# Side-chain changes in a minibinder against a Bradyrhizobium NTF2 family protein

Target, a nuclear transport factor 2 (NTF2) family protein from an unclassified Bradyrhizobium, possibly just one domain of it: MSSIDLIAIAIDWLDAYRAGDLFIVDCYADDASLQCDCGDKKELRGAHAIAAYWHQRFVETCAGDLIDLQWNGSDVVLHFRASDEILQAVLTFNPDGSLQRSRRALFNNQAAIGTENP

Starting binder, 69 residues: GLSFEEELERRFSELLEIGQKDEEAFQKEIAYLLRLADSFSPEQRPEFKRLYREFAREYLRRRARRAAQ

Predicted structure:
């Protein structure tokens, strides 16, 4: 599956995340992993753990506006709002278009704000 | 002027041309269009996704045809 097709899948993934739609779990392969940089790096593996993650995530917060999208090979990188933060998601796809891995991390919010200029 | 669908079809035709010549510009224009489409109404967003998938099929068809030459 080409990168241009993967973009469509990534947009559906983000729309599900924005809507709190558990369809997002169906995007993942049965043996997929999910990484969350949530203070401590954590890695969840397999359908059960990933489903539990998204159930809890939708209790807490959903995605907001898309800020940027990039792609390379089998990866799609999204920057988007969640609450008052900007998140990065790196979606890594299998050749069949299922997610083999997703990695979620906070965008480093200290780079620009921490430098007060005259 | 052009309808919503006609404007998108025109834009995707331009992207098909760019995609044949300049990969960096193509990626930037796709990213820009996706950010713009993020604000489309609930009625417009499914239409955008449908047209995007049609564009993707045509883009890949053209790439395959060119590689065969």
């Amino acid at each position: 599956m080409s990168s241009i097709d993967l973009i469509a899948i990534a947009i559906d993934w983000l729309d599900a995340y924005r809507a709190g739609d558990l369809f997002i779990v169906d995007c993942y392969a049965d043996d997929a992993s999910l990484q969350c940089d949530c203070g401590d790096k954590k890695e969840l593996r397999g359908a059960h753990a990933i489903a539990a993650y998204w159930h809890q995530r939708f209790v807490e917060t959903c995605a907001g506006d898309l800020i940027d999208l990039q792609w390379n090979g089998s990866d799609v990188v999204l920057h988007f709002r969640a609450s008052d933060e900007i998140l990065q998601a790196v979606l890594t796809f299998n050749p069949d278009g299922s997610l083999q891995r997703s990695r979620r991390a906070l965008f480093n919010n200290q780079a620009a704000i921490g430098t007060e200029n005259p | 002027g052009l309808s919503f669908e006609e404007e998108l079809e025109r834009r995707f035709s331009e992207l098909l041309e760019i995609g044949q010549k300049d990969e960096e510009a193509f990626q930037k224009e796709i990213a820009y269009l996706l950010r713009l489409a993020d604000s489309f109404s609930p009625e417009q967003r499914p239409e955008f996704k449908r047209l995007y998938r049609e564009f993707a099929r045509e883009y890949l068809r053209r790439r395959a045809r060119r590689a065969a030459q």

The site on the target has two parts. A helix presents hydrophobic Ile4, Ile7, Ala8 and Ile11 alongside charged Asp5, Asp12, Asp15 and Arg18. Next to it, loop residue Leu66 leads into a strand carrying Ile67, Asp68, Leu69 and Trp71. The binder's helix 2 lies mainly along the strand, and its helix 3 along the target helix.

All structures and binding outcomes here are predictions, with no experimental measurements behind them. Each design is compared with the parent sequence, meaning the best one up to that point.

## R35I

In the R35I variant, the predicted interaction with the target is strengthened. Binder Arg35, on helix 2, touches target Ile67 and forms a salt bridge with Asp68. Isoleucine gives up the bridge but lies against Leu66, Ile67 and Asp68. A compact hydrophobic side chain probably suits this partly nonpolar stretch better than a long, flexible, charged one. R35I joins the parent sequence.

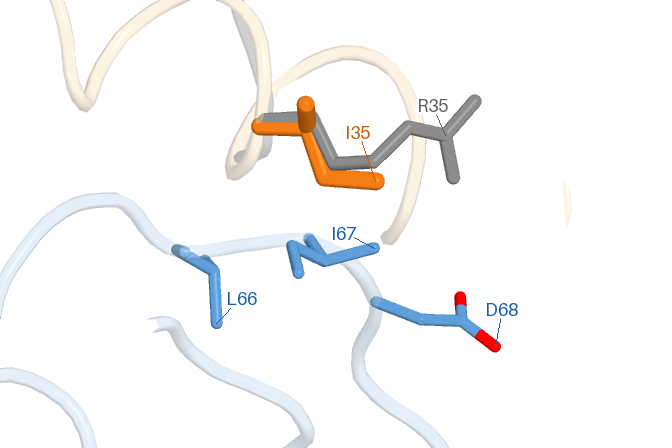
R35I beside target Leu66, Ile67 and Asp68, with the old side chain gray, the new one orange and target residues blue. Here and below, any dashes link polar atoms that lie close in one sampled model; the text counts only contacts that most of the models share.

## R45K and L60E

Introduced together, R45K and L60E are predicted to impair binding severely. Both sit on helix 3. Lysine at 45 loses arginine's salt bridge to target Asp15 while staying near the like-charged Arg18. Glutamate at 60 hydrogen-bonds to target Ser2 but gives up leucine's contact with Ile4. Either loss could matter, and neither change is kept.

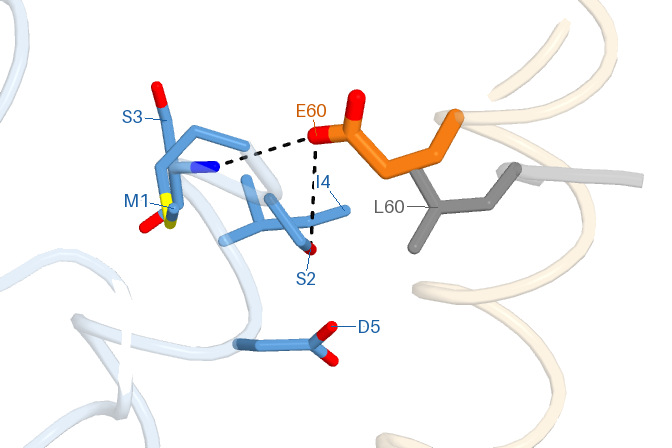
L60E with target residues Met1 through Asp5.

## Q27W and R53Y

Carrying Q27W and R53Y, the modelled complex appears more stable than the parent's. On helix 2, Gln27 touches only target Trp71, whereas tryptophan also reaches Ser3, Ile4 and Ile7. On helix 3, Tyr53 loses arginine's salt bridge to target Asp12 and makes no lasting contact, while binder Arg57 picks up a bridge to target Asp5.

A broad ring spanning the target's helix and strand is a plausible source of the gain, though the two changes are not separated. Both are carried forward.

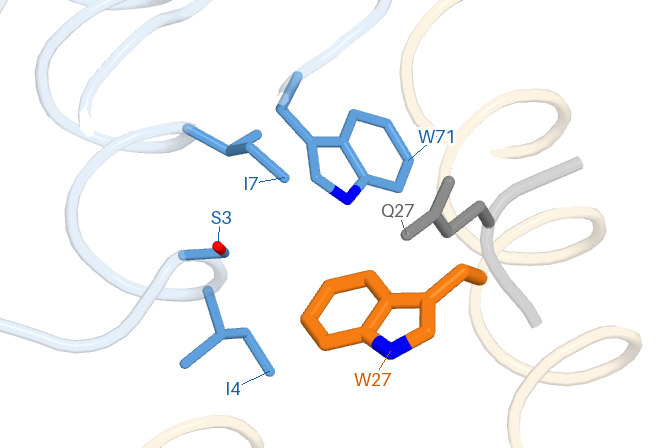
Q27W among target Ser3, Ile4, Ile7 and Trp71.

## W27Q and R63E

W27Q with R63E is predicted to reduce affinity sharply. Restoring glutamine shrinks the contacts of binder position 27 to target Trp71 alone. Arg63, on helix 3, only grazes target Ser2, and glutamate there has no steady partner. This fits a useful role for binder Trp27, but the charge reversal on a binder facing an acidic surface may contribute too. The parent stays.

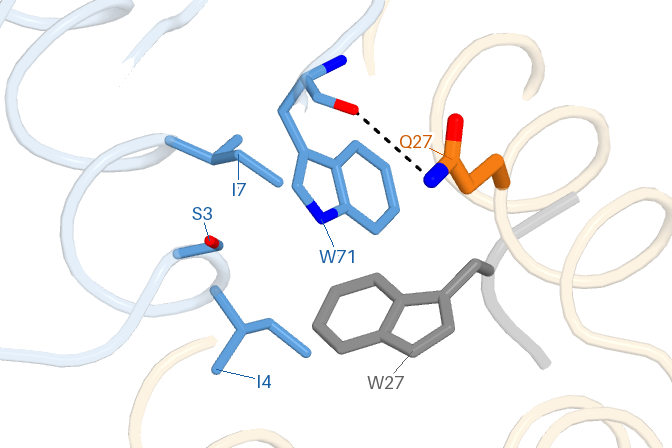
W27Q among target Ser3, Ile4, Ile7 and Trp71.

## A31Y

In the A31Y variant, the computed interaction is strengthened. Binder Ala31, on helix 2, reaches only target Trp71. Tyrosine lies across Asp68, Leu69 and Trp71 and hydrogen-bonds to Asp68. It seems well matched to this mixed surface, with a ring for the hydrophobic residues and a hydroxyl for the acid. Binder Trp27 loses its contact with target Ile7, and Ile35 now touches only Leu66. A31Y joins the parent sequence.

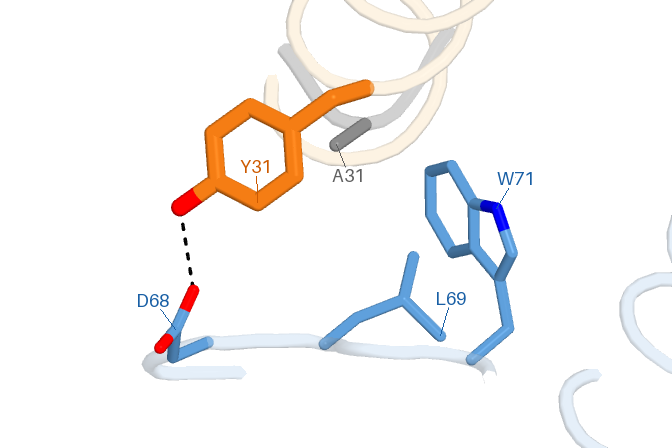
A31Y against target Asp68, Leu69 and Trp71.

## K49E

When introduced into this binder, K49E greatly impairs predicted binding. Lys49, on helix 3, forms salt bridges with both target Asp12 and Asp15. The variant cannot be placed reliably on the target, so its contacts are unknown, but a carboxylate facing two aspartates should be repelled. Lysine stays.

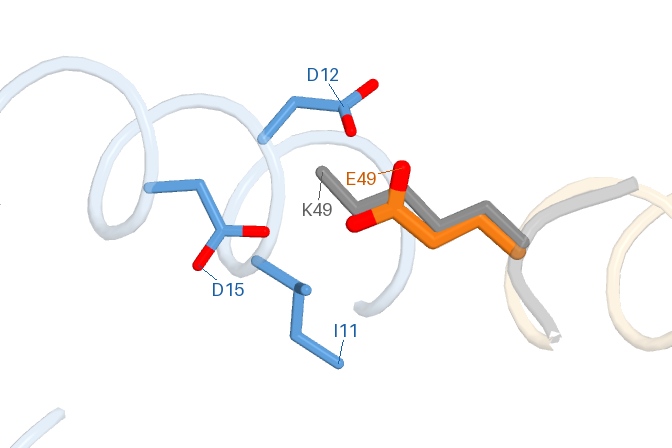
K49E overlaid on the parent's pose, near target Ile11, Asp12 and Asp15.

## K49M

Carrying K49M, the modelled complex appears far less stable than the parent's, with no dependable binding arrangement. Methionine has roughly lysine's reach and brings no repelling charge, yet it cannot pair with target Asp12 or Asp15. That suggests the positive charge itself matters. The change is dropped.

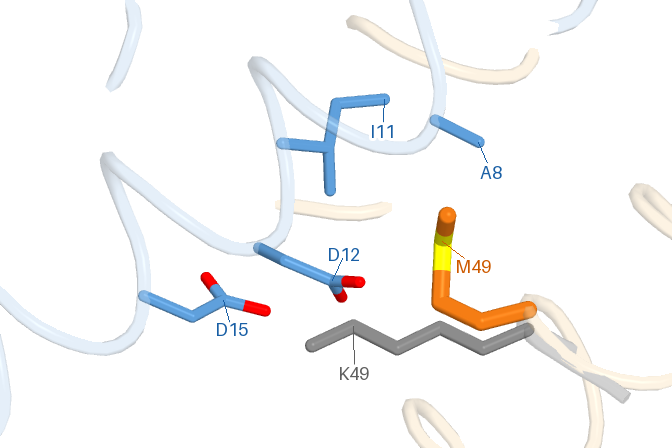
K49M overlaid on the parent's pose, near target Ala8, Ile11, Asp12 and Asp15.

## R45N and R57K

The R45N and R57K pair is strongly affinity-reducing in the prediction. In the parent, these helix 3 arginines bridge to target Asp15 and Asp5, respectively. Asparagine is short and neutral, while lysine keeps the charge but lacks arginine's broad guanidinium group. Both bridges may suffer, though the variant's position on the target is too uncertain to tell. Neither change is kept.

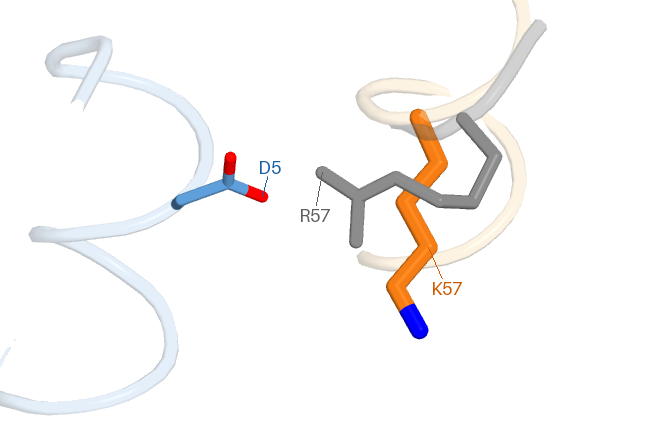
R57K overlaid on the parent's pose, beside target Asp5.

## Y31F and K49L

With Y31F and K49L, the predicted interaction is greatly weakened, and no trustworthy complex emerges. Phenylalanine lacks the hydroxyl that can bond to target Asp68, and leucine lacks the charge for Asp12 and Asp15. Since removing binder Lys49 is already so costly alone, this design says little about the hydroxyl. The parent stays.

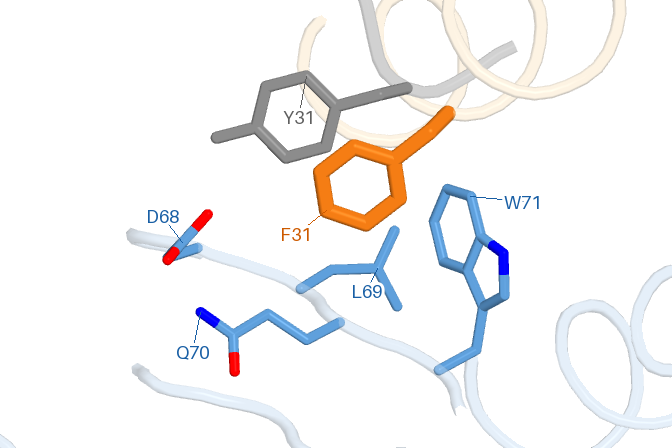
Y31F overlaid on the parent's pose, with target Asp68, Leu69, Gln70 and Trp71.

## F26I

F26I is expected to impair binding badly. Binder Phe26, on helix 2, rests against target Ile4, and the variant has no well-defined placement. Isoleucine is still hydrophobic, but it is shorter and branches near the backbone, so it may fit poorly against Ile4 or within the binder itself. One lost contact does not clearly explain so large an effect. Phenylalanine stays.

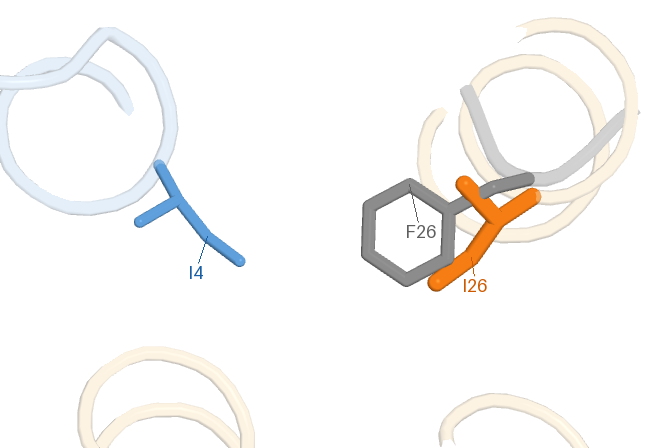
F26I overlaid on the parent's pose, beside target Ile4.

## R45K and R57K

Carrying R45K and R57K, the modelled complex appears less stable than the parent's. Both charges are conserved, yet both salt bridges disappear. Binder Lys45 stays near target Arg18 without pairing with Asp15, and Lys57 has no steady hold on Asp5. Arginine's extra reach and hydrogen-bonding geometry probably matter at one or both positions. The arginines are retained.

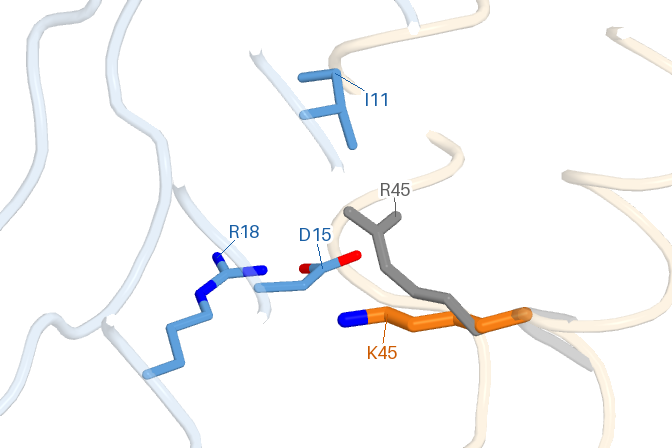
R45K near target Ile11, Asp15 and Arg18.

## I35K

I35K is predicted to be a strongly affinity-reducing change. It replaces the binder isoleucine that touches target Leu66, and although lysine could in principle pair with Asp68, no reliable complex forms in the model. As with the original arginine, a long cation seems to suit this spot less well than isoleucine, though the contacts do not explain the size of the drop. The parent stays.

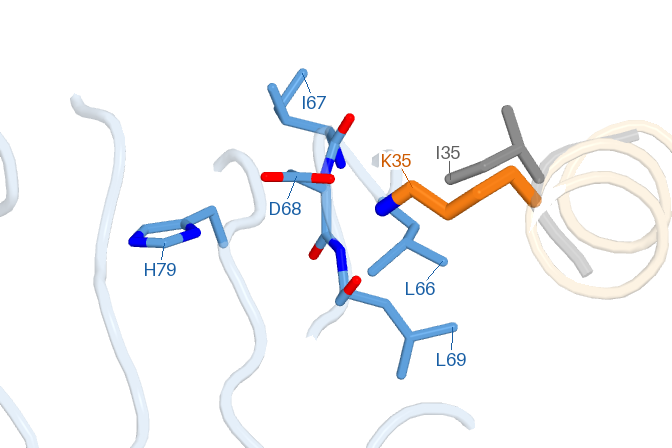
I35K overlaid on the parent's pose, with target Leu66 through Leu69 and His79.

## R45E

In the R45E variant, the computed interaction is much weaker and the binder's placement is uncertain. Glutamate might be expected to welcome the nearby target Arg18, but it also faces Asp15, the salt-bridge partner of binder Arg45. Pairing with Asp15 appears to matter more than relieving the repulsion from Arg18. The change is dropped.

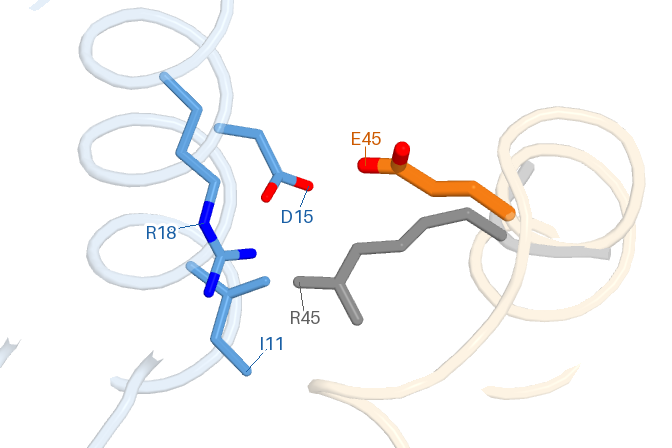
R45E overlaid on the parent's pose, near target Ile11, Asp15 and Arg18.

## L34I and R45Y

Together, L34I and R45Y greatly impair predicted binding. On helix 2, Leu34 touches target Ile7 and Leu69, linking helix and strand, whereas isoleucine reaches only Ile11. Tyr45 lies against target Asp15 and hydrogen-bonds to it, but cannot form a salt bridge. Binder Ile35 also shifts from target Leu66 to Asp68, and binder Tyr53 gains contacts with Ala8 and Asp12. The new contacts apparently do not make up for those lost, and neither change is kept.

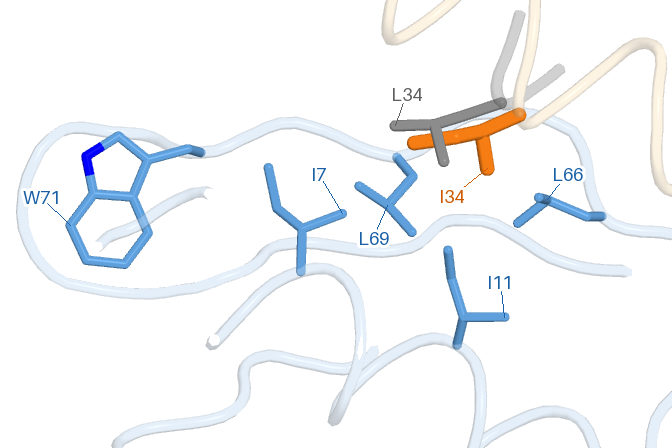
L34I among target Ile7, Ile11, Leu66, Leu69 and Trp71.

## I35Y

Carrying I35Y, the complex is predicted to be far less stable than the parent's, and its geometry is unresolved. Tyrosine may be too bulky for the space beside target Leu66. Of the four side chains tried at binder position 35, compact isoleucine fares best, and it stays.

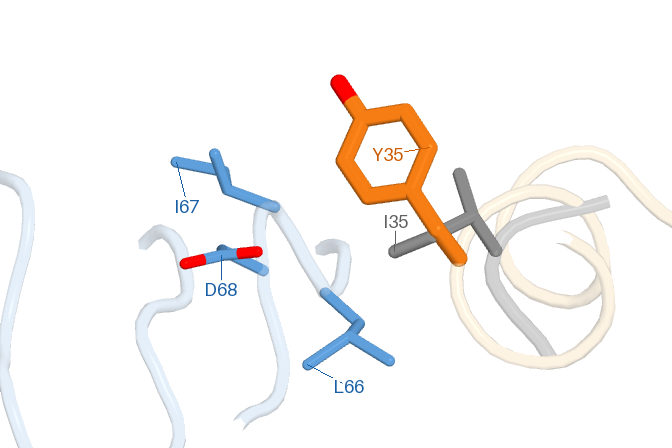
I35Y beside target Leu66, Ile67 and Asp68.

## A56K

A56K is computed to reduce affinity sharply, leaving no credible docked structure. Binder Ala56, on helix 3, sits directly against target Ile4. Lysine probably crowds this close fit and puts a charge next to a hydrophobic residue, even with target Asp5 nearby. Alanine stays.

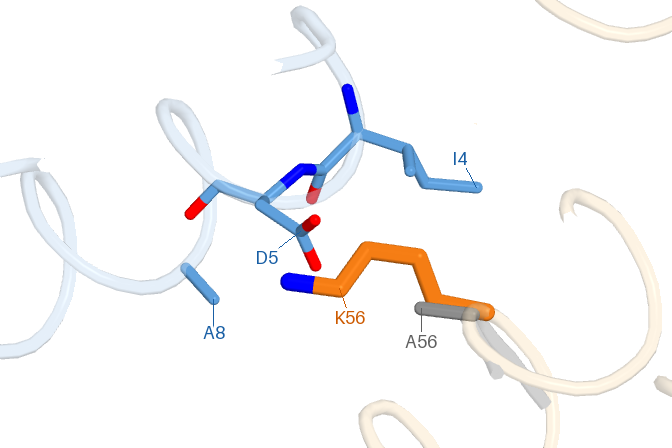
A56K overlaid on the parent's pose, near target Ile4, Asp5 and Ala8.

## L34M

In the L34M variant, the predicted interaction is preserved at about the parent's level. Methionine keeps leucine's contacts with target Ile7 and Leu69 and adds Ile11. Its flexible, nonpolar chain seems to fit the same patch, but the extra contact brings no clear gain, so the parent keeps Leu34.

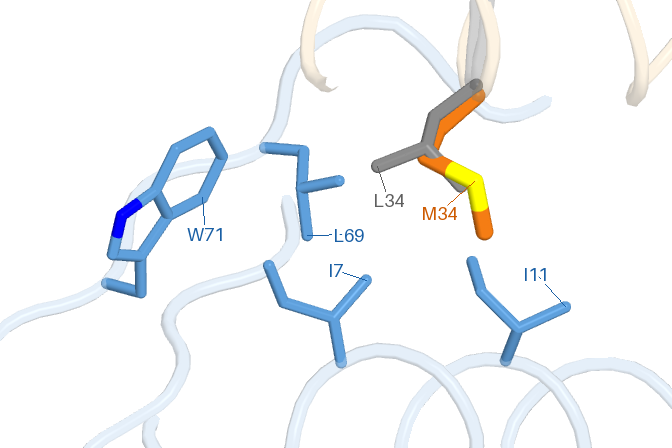
L34M among target Ile7, Ile11, Leu69 and Trp71.

## K49Q and F55A

Introducing K49Q with F55A severely impairs predicted binding, and the binder finds no dependable position. Glutamine can donate hydrogen bonds but has no charge for target Asp12 and Asp15. Alanine removes the helix 3 ring that helps cover target Ile4. Losing binder Lys49 could account for the result, so the separate cost of F55A is unknown. The parent stays.

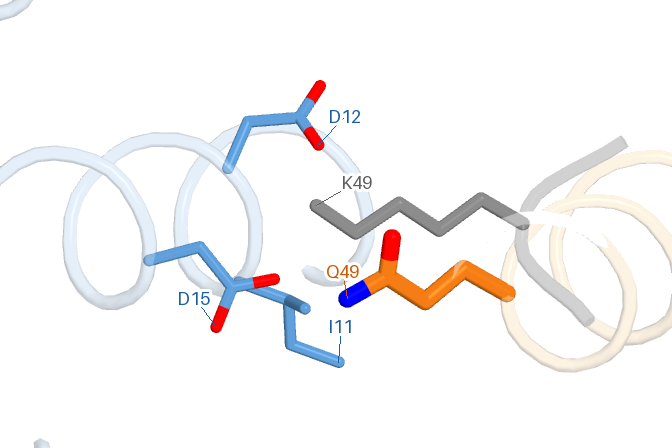
K49Q overlaid on the parent's pose, near target Ile11, Asp12 and Asp15.

## K49N

Carrying K49N, the modelled complex appears far less stable than the parent's, again without a reliable placement. Asparagine is polar, but it is short and neutral, and is unlikely to replace lysine's two salt bridges to target Asp12 and Asp15. The change is dropped.

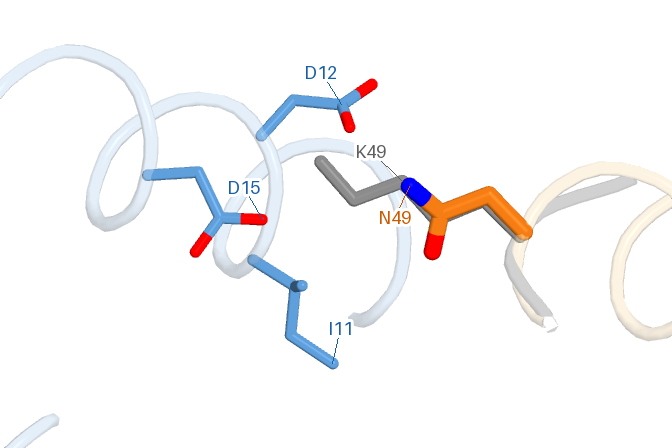
K49N overlaid on the parent's pose, near target Ile11, Asp12 and Asp15.

## The resulting binder

The best design overall carries Q27W, A31Y, R35I and R53Y: GLSFEEELERRFSELLEIGQKDEEAFWKEIYYLLILADSFSPEQRPEFKRLYYEFAREYLRRRARRAAQ

It is predicted to bind far better than the starting design, and its interface is modelled with confidence.

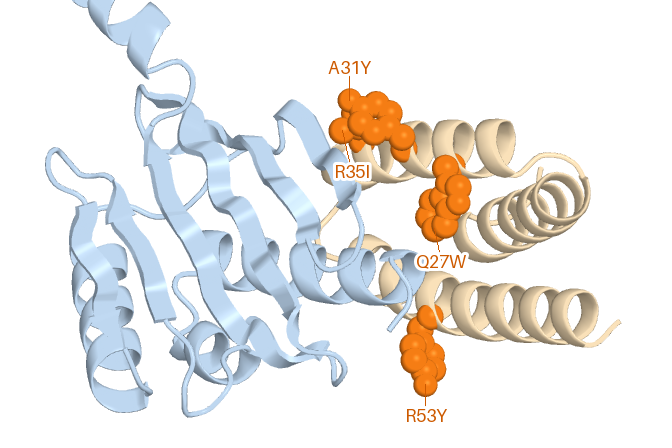
The whole final complex, with the target pale blue, the binder pale orange and side chains that differ from the start as orange spheres.

## What this target wants from a binder

The predictions favor hydrophobic cover for target Ile4, supplied by binder Phe26, Trp27, Tyr52, Phe55, Ala56, Tyr59 and Leu60. Tyr52 also hydrogen-bonds to the Ile4 backbone. Keep the ring at 26 and keep 56 small.

Along the target strand, they favor aromatics at binder positions 27 and 31 against Trp71, leucine or methionine at 34 against Ile7 and Leu69, and compact isoleucine at 35 against Leu66. The support for Trp27 comes only from paired changes. Binder Asp38, never varied, bridges to target Arg18 and hydrogen-bonds to the Leu66 backbone.

Opposite the target helix's aspartates, they favor positive charge: binder Lys49 for Asp12 and Asp15, Arg45 for Asp15 and, less certainly, Arg57 for Asp5. They argue against neutral or acidic residues at 49, replacing Arg45, lysine or tyrosine at 35, and lysine at 56.